How does an antibody grip a surface where leucine, valine and proline lie among arginine and glutamine? This site on a MoaD/ThiS family protein from Chloroflexota, made of helices and adjoining loops, asks a binder to cover nonpolar patches without stranding their polar neighbours. Every structure and outcome here is a model's prediction, not an experimental result.

Target sequence: MKLRVEFLGLSRRLAQTKESLVEVGDRATLRSVIRHLAVQYPALVGLVIVPETFDLVSSYMINIDGRRAVTDLDQPAQDGQRLILMFVEAGG

Starting antibody Fv: VH: QVQLVQSGAEVKKPGASVKVSCKASGYTFTDYIIHWVRQAPGQGLEWVGWIGPEYGNTFYAQKFRGRVTMTRDTSISTAYMELSRLRSDDTAVYYCARYLKPPGSSYMAIDPWGRGTLVTVSS VL: QAVLTQPPSVSGAPGQRVTISCTGSSSDSDAYYPVHWYQQLPGTAPKLLIYENNKRPSGVPDRFSGSKSGTSASLAITGLQAEDEADYYCQSVDIETVVVVFGGGTQLTVL

The two are predicted to dock like this:
């Protein structure tokens, strides 16, 4: 399956691009997408992507289609999803 | 021309530390990840880790975690690898090498390589 | 963690075609990423020969080619020449750990 990942903030600077297409297996989780990003854009590791666990650092999150914040990276990825890698905004 | 110039050979005793340098030229140092790879005499290539030079973020092979530290000085375009608590089986040529491409992805392909630094650990 | 297995040695006569295999330890095609190949001439640093399975850097002759099918990759050298005598390493990344992995190396002898 294929997903579109958009990079905002520091992740855009580190990836040196606005977006990437990521191809993963049909049963991949969002964490597997994060692992693929770590291989394709290793500069993200240690700054956006937590080494070894492949969580996001506390200042970063994924939003699906601009509509839904992700709280569980172990959920399945879905073909054609648009993932936005962005800063977690501070409350109010 | 892109060049990676490494520090000279070192002879160390077991238990000591060694710090190898790698001076980059011919490109924008902060745009490219630096890998460190070693090769024991007569053996294959073994990945040690990498450093992102702009922010100093690192990723190490499990075998070296706790003993290796990679740093850099961006003002002189130089990367460093320090290996502590040396053992005789750390005797190897240590290469610094550059990530192939700055924008997008090259899936961690490596080019160019430095000429290597021989570190000999003996009693 | 993925292991990349190469034959320890291969040989061929001048003008012949040789292949060097690089096989991942997992049967899952998602177990590792694109494969890269390095040539190491005696007493020198490795040099990138093929990247992303089948792409040649500038200056590498077209008699060097690469392919990948599933967890197996192959380097082919046609029109074998004496200066091709070297060690050849495949390299990839373990997707689960994001660790860089080298194959054990293949010594090519030109007869």
């Amino acid at each position: 399956m294929k997903l579109r990942v958009e990079f905002l903030g520091l992740s855009r600077r580190l990836a040196q691009t606005k977006e990437s297409l990521v191809e993963v297996g049909d049963r991949a989780t969002l964490r597997s997408v994060i692992r693929h990003l770590a291989v394709q854009y290793p500069a993200l590791v240690g700054l956006v992507i937590v080494p070894e666990t492949f969580d996001l650092v506390s200042s970063y999150m994924i939003n699906i289609d601009g509509r839904r914040a992700v709280t569980d990276l172990d959920q399945p990825a879905q073909d054609g999803q648009r993932l936005i890698l962005m800063f977690v905004e501070a409350g109010g | 021309q892109v060049q990676l110039v490494q520090s000279g050979a070192e002879v160390k005793k077991p238990g000591a530390s060694v710090k190898v340098s790698c001076k980059a030229s011919g490109y924008t140092f902060t745009d490219y990840i630096i890998h460190w790879v070693r090769q024991a005499p007569g053996q294959g290539l073994e990945w040690v880790g990498w450093i992102g030079p702009e922010y100093g973020n690192t990723f190490y092979a499990q075998k070296f975690r706790g003993r290796v530290t990679m740093t850099r000085d961006t003002s002189i375009s130089t990367a460093y690898m320090e290996l502590s608590r040396l053992r005789s089986d750390d005797t190897a040529v240590y290469y610094c090498a550059r990530y192939l491409k700055p924008p997008g992805s090259s899936y961690m392909a490596i080019d160019p390589w430095g000429r290597g630094t021989l570190v000999t650990v003996s009693s | 963690q993925a292991v990349l297995t190469q034959p320890p040695s291969v040989s061929g006569a001048p003008g012949q075609r040789v292949t060097i295999s690089c096989t991942g330890s997992s049967s899952d095609s998602d177990a590792y990423y694109p494969v890269h190949w390095y040539q190491q001439l005696p007493g020198t640093a490795p040099k990138l020969l093929i990247y992303e399975n089948n792409k040649r850097p500038s200056g590498v002759p077209d008699r060097f080619s690469g392919s990948k099918s599933g967890t197996s990759a192959s380097l082919a050298i046609t029109g074998l020449q004496a200066e091709d005598e070297a060690d050849y390493y495949c390299q990839s990344v373990d997707i689960e750990t994001v660790v860089v992995v080298f194959g054990g190396g293949t010594q090519l002898t030109v007869l």

Numbering runs sequentially along each chain. Antibody residues are marked heavy-chain or light-chain, and all others belong to the target. Each trial is compared with the template, the best design so far.

Heavy-chain Pro102, in CDR-H3, grazes Gln16, while light-chain Glu96, in CDR-L3, grazes Arg35 and Phe54. If heavy-chain Pro102 to Arg and light-chain Glu96 to Pro were adopted, would they be worth keeping?

Result: Not especially; predicted binding barely changes, and the template stays. The new arginine lies against Gln16 and hydrogen-bonds to it, and the new proline's backbone bonds to Arg35. Packing lost elsewhere on His36 and Val39 may offset these gains.

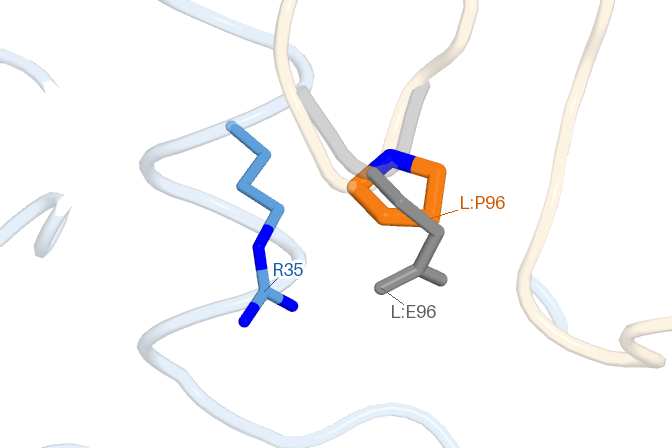
Light-chain Glu96 to Pro beside Arg35, with the old side chain gray, the new one orange and the target blue. Only one of the repeated predictions is pictured each time, with dashes for its possible hydrogen bonds; the text goes by what most predictions agree on, which may be fewer bonds.

In CDR-L3, light-chain Thr97 brushes Phe54, and light-chain Val98 nestles among Arg35, Ala38, Val39 and Phe54. Is a variant with light-chain Thr97 to Ile and light-chain Val98 to Trp worth synthesizing for tighter binding?

Result: No, it is predicted to bind worse. The isoleucine finds no lasting contact. The tryptophan reaches Pro42, Val45 and the Ala38 backbone but gives up Arg35. Its bulk may suit this spot poorly, though either mutation could be responsible.

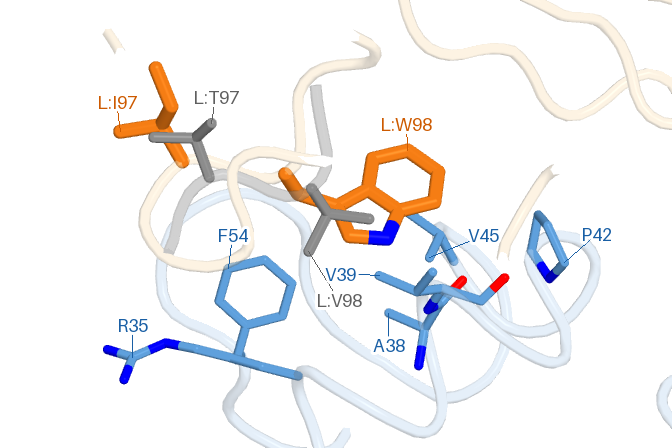
Light-chain Val98 to Trp and light-chain Thr97 to Ile, with Arg35, Ala38, Val39 and Phe54.

Heavy-chain Gly52, in CDR-H2, has no consistent contact with the target. Would heavy-chain Gly52 to Ala make the binder better?

Result: Probably, yes; modelled binding improves, and this becomes the template. The added methyl group takes over contact with Ala43 from heavy-chain Ile33, and heavy-chain Tyr99 gains a hydrogen bond to the Val39 backbone. The methyl likely fills a small gap.

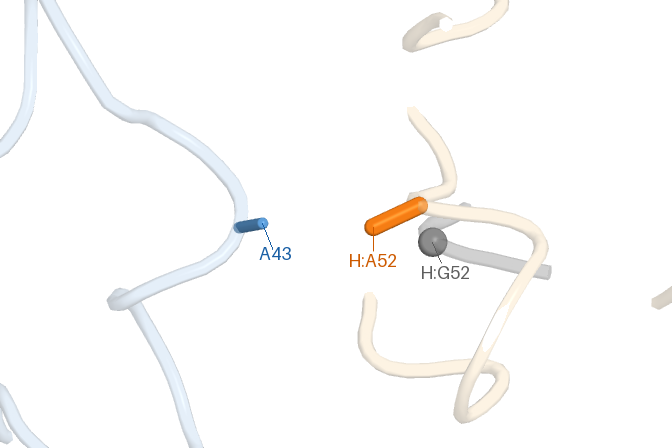
Heavy-chain Gly52 to Ala beside Ala43.

Light-chain Tyr33, in CDR-L1, rests on His36 and Val39 and hydrogen-bonds to the His36 backbone. Does light-chain Tyr33 to Arg enhance affinity over the template?

Result: No, predicted affinity is comparable. The arginine does not settle on the target, while light-chain Tyr32 picks up Glu23. The old ring's contacts appear dispensable, or compensated.

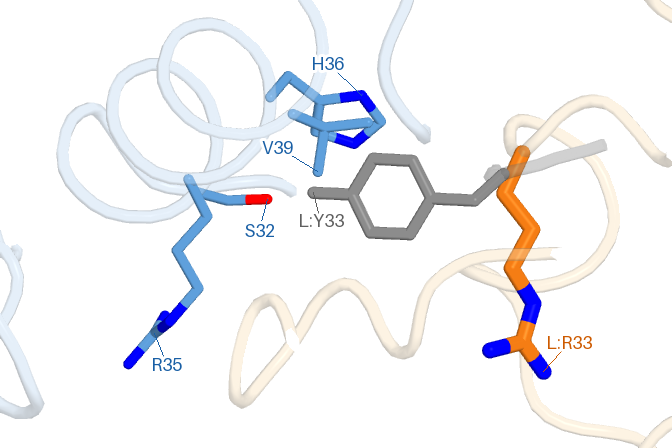
Light-chain Tyr33 to Arg, with Ser32, Arg35, His36 and Val39.

Heavy-chain Ser105, in CDR-H3, only skims Gln40. If heavy-chain Ser105 to Ala were adopted, would it be worth keeping?

Result: Not especially; computed binding hardly moves. Alanine skims Gln40 too, suggesting that the hydroxyl contributes little in this template.

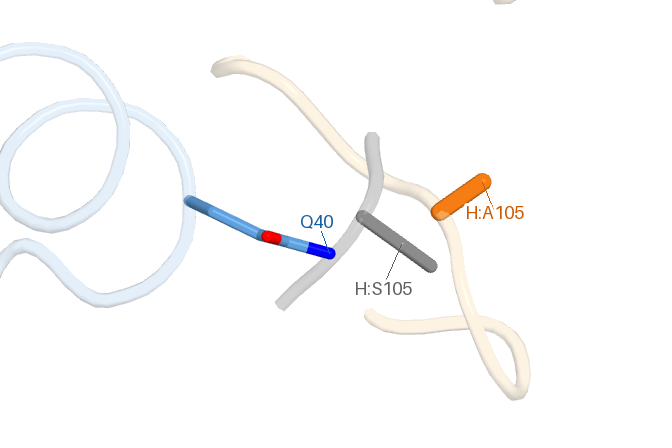
Heavy-chain Ser105 to Ala beside Gln40.

In CDR-H3, heavy-chain Pro102 makes slight contact with Gln16, as heavy-chain Gly104 does with Gln40 and Tyr41. Is a variant with heavy-chain Pro102 to Lys and heavy-chain Gly104 to Pro worth synthesizing?

Result: Yes, tighter binding is expected, and both enter the template. The lysine only grazes Gln16, but the new proline sits against Gln40 and Tyr41. Heavy-chain Ser105 now hydrogen-bonds to Gln40 and the Val39 backbone, as heavy-chain Tyr99 loses its bonds to those residues. Moving the rigid proline may shape the loop to fit the helix, although neither mutation is tested alone.

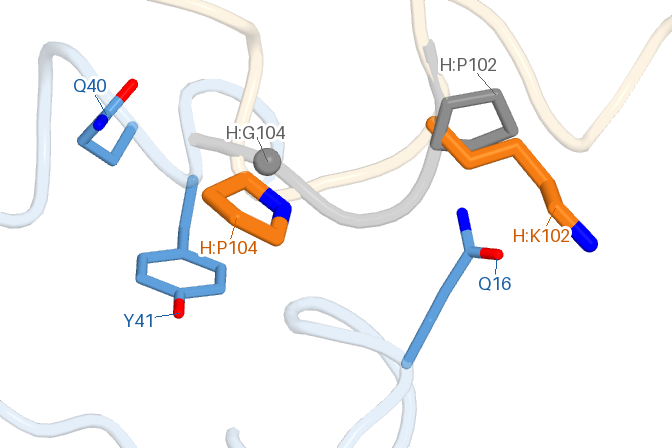
Heavy-chain Gly104 to Pro and heavy-chain Pro102 to Lys, with Gln16, Gln40 and Tyr41.

Heavy-chain Tyr55, in CDR-H2, lies against Leu10, Arg13, Leu14 and Leu47 and hydrogen-bonds to Arg13. Would heavy-chain Tyr55 to Asp make the binder better?

Result: Probably not; predicted binding is far worse. Aspartate scarcely reaches Leu14 and Leu47 and forms no salt bridge with Arg13. A short, charged side chain is likely poor cover for this leucine cluster.

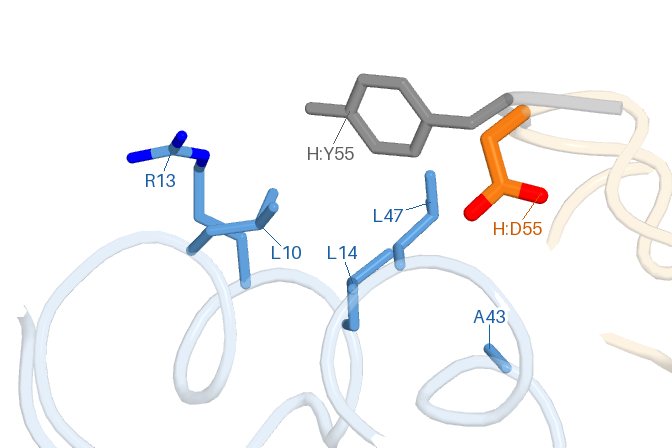
Heavy-chain Tyr55 to Asp, with Leu10, Arg13, Leu14 and Leu47.

Heavy-chain Tyr107, in CDR-H3, covers Val39 and Gln40, and its backbone hydrogen-bonds to Gln40. Does heavy-chain Tyr107 to Leu enhance affinity over the template?

Result: No, modelled affinity is diminished. Leucine keeps only the packing against Gln40, and heavy-chain Pro103, Pro104 and Ser105 each lose a contact. The flat ring may help support the whole loop.

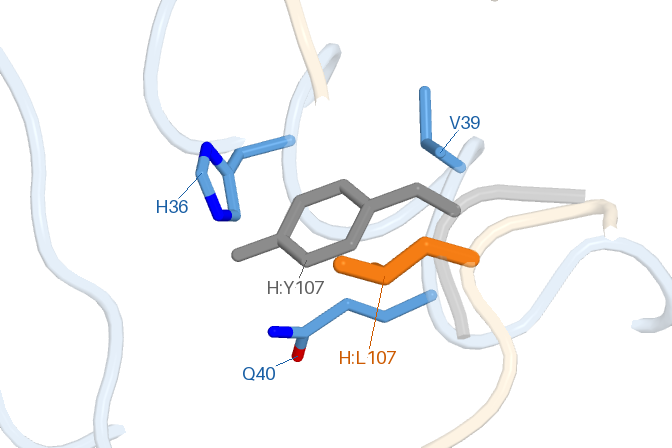
Heavy-chain Tyr107 to Leu, with His36, Val39 and Gln40.

In the template, heavy-chain Tyr107 still covers Val39 and Gln40, and light-chain Glu96 holds Arg35 by a salt bridge and a backbone hydrogen bond. Would heavy-chain Tyr107 to Leu be worth keeping together with light-chain Glu96 to Pro?

Result: No, predicted binding declines. Proline retains the backbone bond but cannot form the salt bridge, and leucine again misses Val39. Given the previous trial, the leucine is the likely cause.

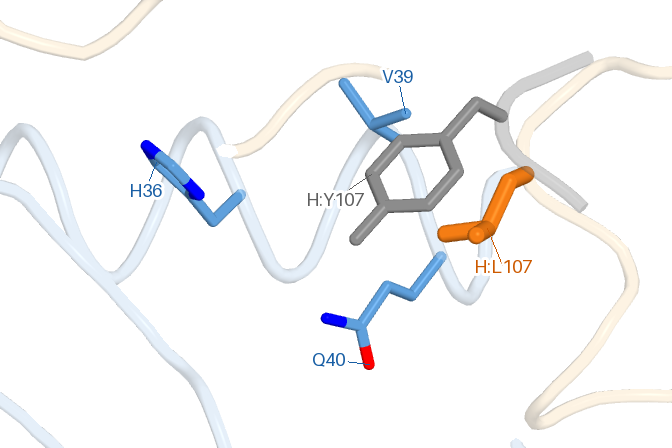
Heavy-chain Tyr107 to Leu in the paired variant, with His36, Val39 and Gln40.

Light-chain Tyr33 leans on Val39, and heavy-chain Tyr107 on both Val39 and Gln40. Is a variant with heavy-chain Tyr107 to His and light-chain Tyr33 to Leu worth synthesizing?

Result: Probably not; computed binding looks unchanged. Histidine preserves the contacts of the ring it replaces and adds a hydrogen bond to Gln40. The leucine just brushes His36, while light-chain Tyr32 gains Glu23, Val24 and Gly25. A smaller aromatic ring seems sufficient in CDR-H3, though those gains could mask a cost.

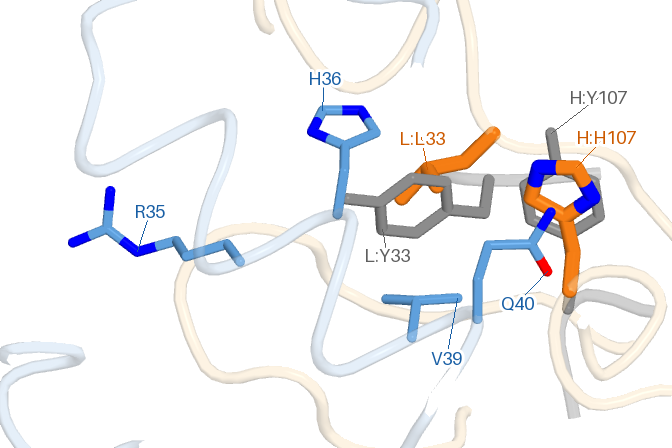
Heavy-chain Tyr107 to His and light-chain Tyr33 to Leu, with His36, Val39 and Gln40.

Heavy-chain Pro104 sits against Gln40 and Tyr41, and heavy-chain Ser105 hydrogen-bonds to Val39 and Gln40. Would heavy-chain Pro104 to Val with heavy-chain Ser105 to Ile make the binder better?

Result: Probably not; it looks far worse in the prediction. Valine loses touch with the target, isoleucine merely rests on Gln40, and the next two loop residues lose their backbone bonds to Gln40. Removing both the proline's constraint and the serine's hydroxyl probably unravels the network.

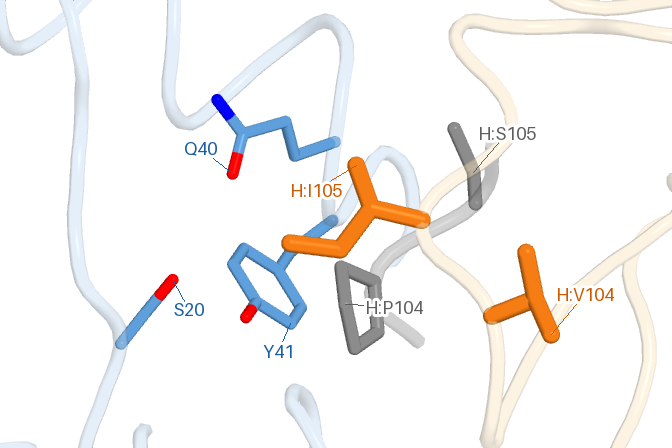
Heavy-chain Ser105 to Ile and heavy-chain Pro104 to Val, with Ser20, Gln40 and Tyr41, the old binder laid onto the new pose.

Heavy-chain Tyr99, in CDR-H3, presses on Pro42, while light-chain Asp94, in CDR-L3, has no regular target partner. Does heavy-chain Tyr99 to Gln with light-chain Asp94 to Tyr enhance affinity over the template?

Result: Yes, predicted affinity is enhanced, and both are carried forward. The glutamine only grazes Pro42, which heavy-chain Met108 now covers, and the new tyrosine has no stable target contact. The contacts do not clearly explain the gain or assign it to either mutation.

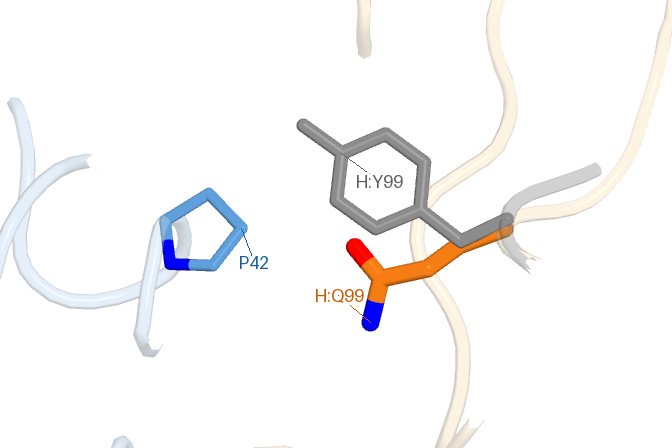
Heavy-chain Tyr99 to Gln beside Pro42.

In CDR-H2, heavy-chain Tyr55 covers Arg13 and the leucine cluster, while heavy-chain Asn57 touches Leu47 and hydrogen-bonds to the backbones of Ala43 and Val45. If heavy-chain Tyr55 to Asp and heavy-chain Asn57 to Phe were adopted, would they be worth keeping?

Result: No, modelled binding falls sharply. Aspartate keeps only Leu47. Phenylalanine meets Val45, Gly46 and Pro51 but cannot replace the amide's hydrogen bonds. The aspartate is very costly alone, so the phenylalanine's share is uncertain.

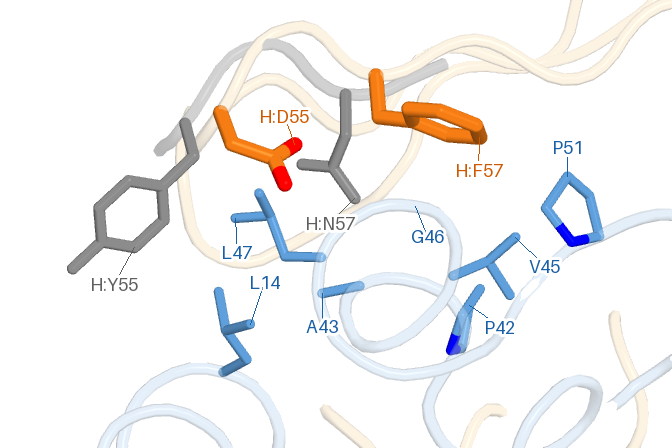
Heavy-chain Asn57 to Phe and heavy-chain Tyr55 to Asp, with Ala43, Val45, Gly46, Leu47 and Pro51.

Heavy-chain Ile33, in CDR-H1, contacts Pro42, and heavy-chain Pro103, in CDR-H3, fits against Ala15, Gln16 and Tyr41. Is a variant with heavy-chain Ile33 to Gly and heavy-chain Pro103 to Ala worth synthesizing?

Result: No, weaker binding is expected. Glycine gives up Pro42, alanine loses Ala15, and heavy-chain Trp50 trades Val45 for Ala43. Reduced nonpolar packing at either position or both is a plausible cause.

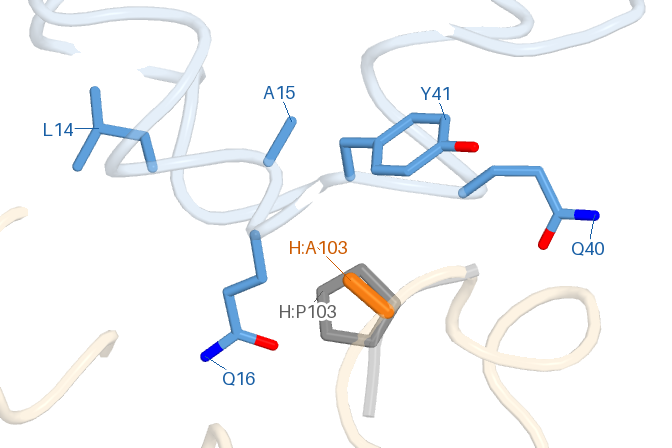
Heavy-chain Pro103 to Ala, with Ala15, Gln16 and Tyr41.

In CDR-L3, light-chain Ile95 brushes Arg35, and the backbone of light-chain Glu96 hydrogen-bonds to that arginine. Would light-chain Ile95 to Tyr with light-chain Glu96 to Tyr make the binder better?

Result: Probably not; predicted binding looks unchanged. The first tyrosine lies on Arg35 and hydrogen-bonds to Ser32, while the second loses the backbone bond and only skims Arg35 and Phe54. Gain and loss may cancel.

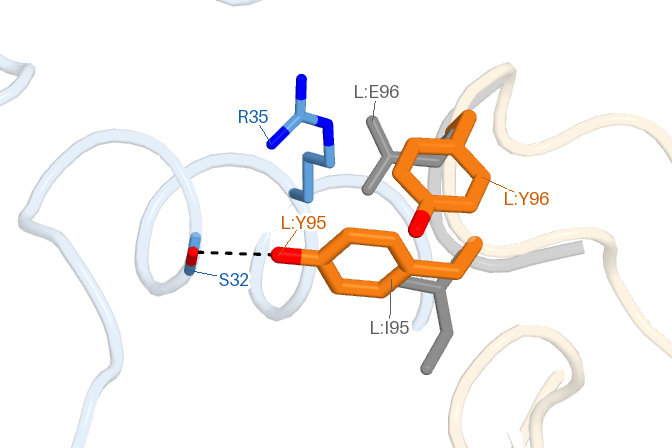
Light-chain Ile95 to Tyr and light-chain Glu96 to Tyr, with Ser32 and Arg35.

Which variant ranks highest overall? It carries the heavy-chain mutations Gly52 to Ala, Tyr99 to Gln, Pro102 to Lys and Gly104 to Pro, plus light-chain Asp94 to Tyr. It is predicted to bind far better than the start, with a confidently modelled interface.

Its sequence: VH: QVQLVQSGAEVKKPGASVKVSCKASGYTFTDYIIHWVRQAPGQGLEWVGWIAPEYGNTFYAQKFRGRVTMTRDTSISTAYMELSRLRSDDTAVYYCARQLKKPPSSYMAIDPWGRGTLVTVSS VL: QAVLTQPPSVSGAPGQRVTISCTGSSSDSDAYYPVHWYQQLPGTAPKLLIYENNKRPSGVPDRFSGSKSGTSASLAITGLQAEDEADYYCQSVYIETVVVVFGGGTQLTVL

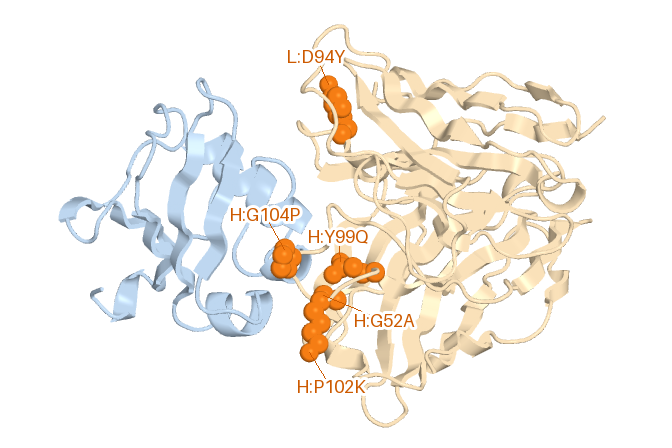
The final complex, with the target pale blue, the binder pale orange and side chains that differ from the start as orange spheres.

What does this target want from a binder? In CDR-H2, the predictions favor a large ring, heavy-chain Tyr55, over Arg13 and the leucine cluster, and a small methyl group, heavy-chain Ala52, against Ala43. In CDR-H3, they favor heavy-chain Pro103 and Pro104 against Tyr41, small polar heavy-chain Ser105 bonding to Val39 and Gln40, and tyrosine or perhaps histidine at heavy-chain position 107. Heavy-chain Gln99 and light-chain Tyr94 are favored as a pair, for unclear reasons.

The best model also keeps the amide of heavy-chain Asn57 on the target backbone, nonpolar heavy-chain Ile33, Trp50 and Met108 around Pro42, and compact light-chain Val98 beside Ala38, though none is tested alone.

The predictions argue against aspartate on the leucine cluster, leucine at heavy-chain position 107, and paired mutations that strip packing or break the Gln40 network. Light-chain positions 33, 95 and 96 appear more tolerant, and added contacts alone do not guarantee better predicted binding.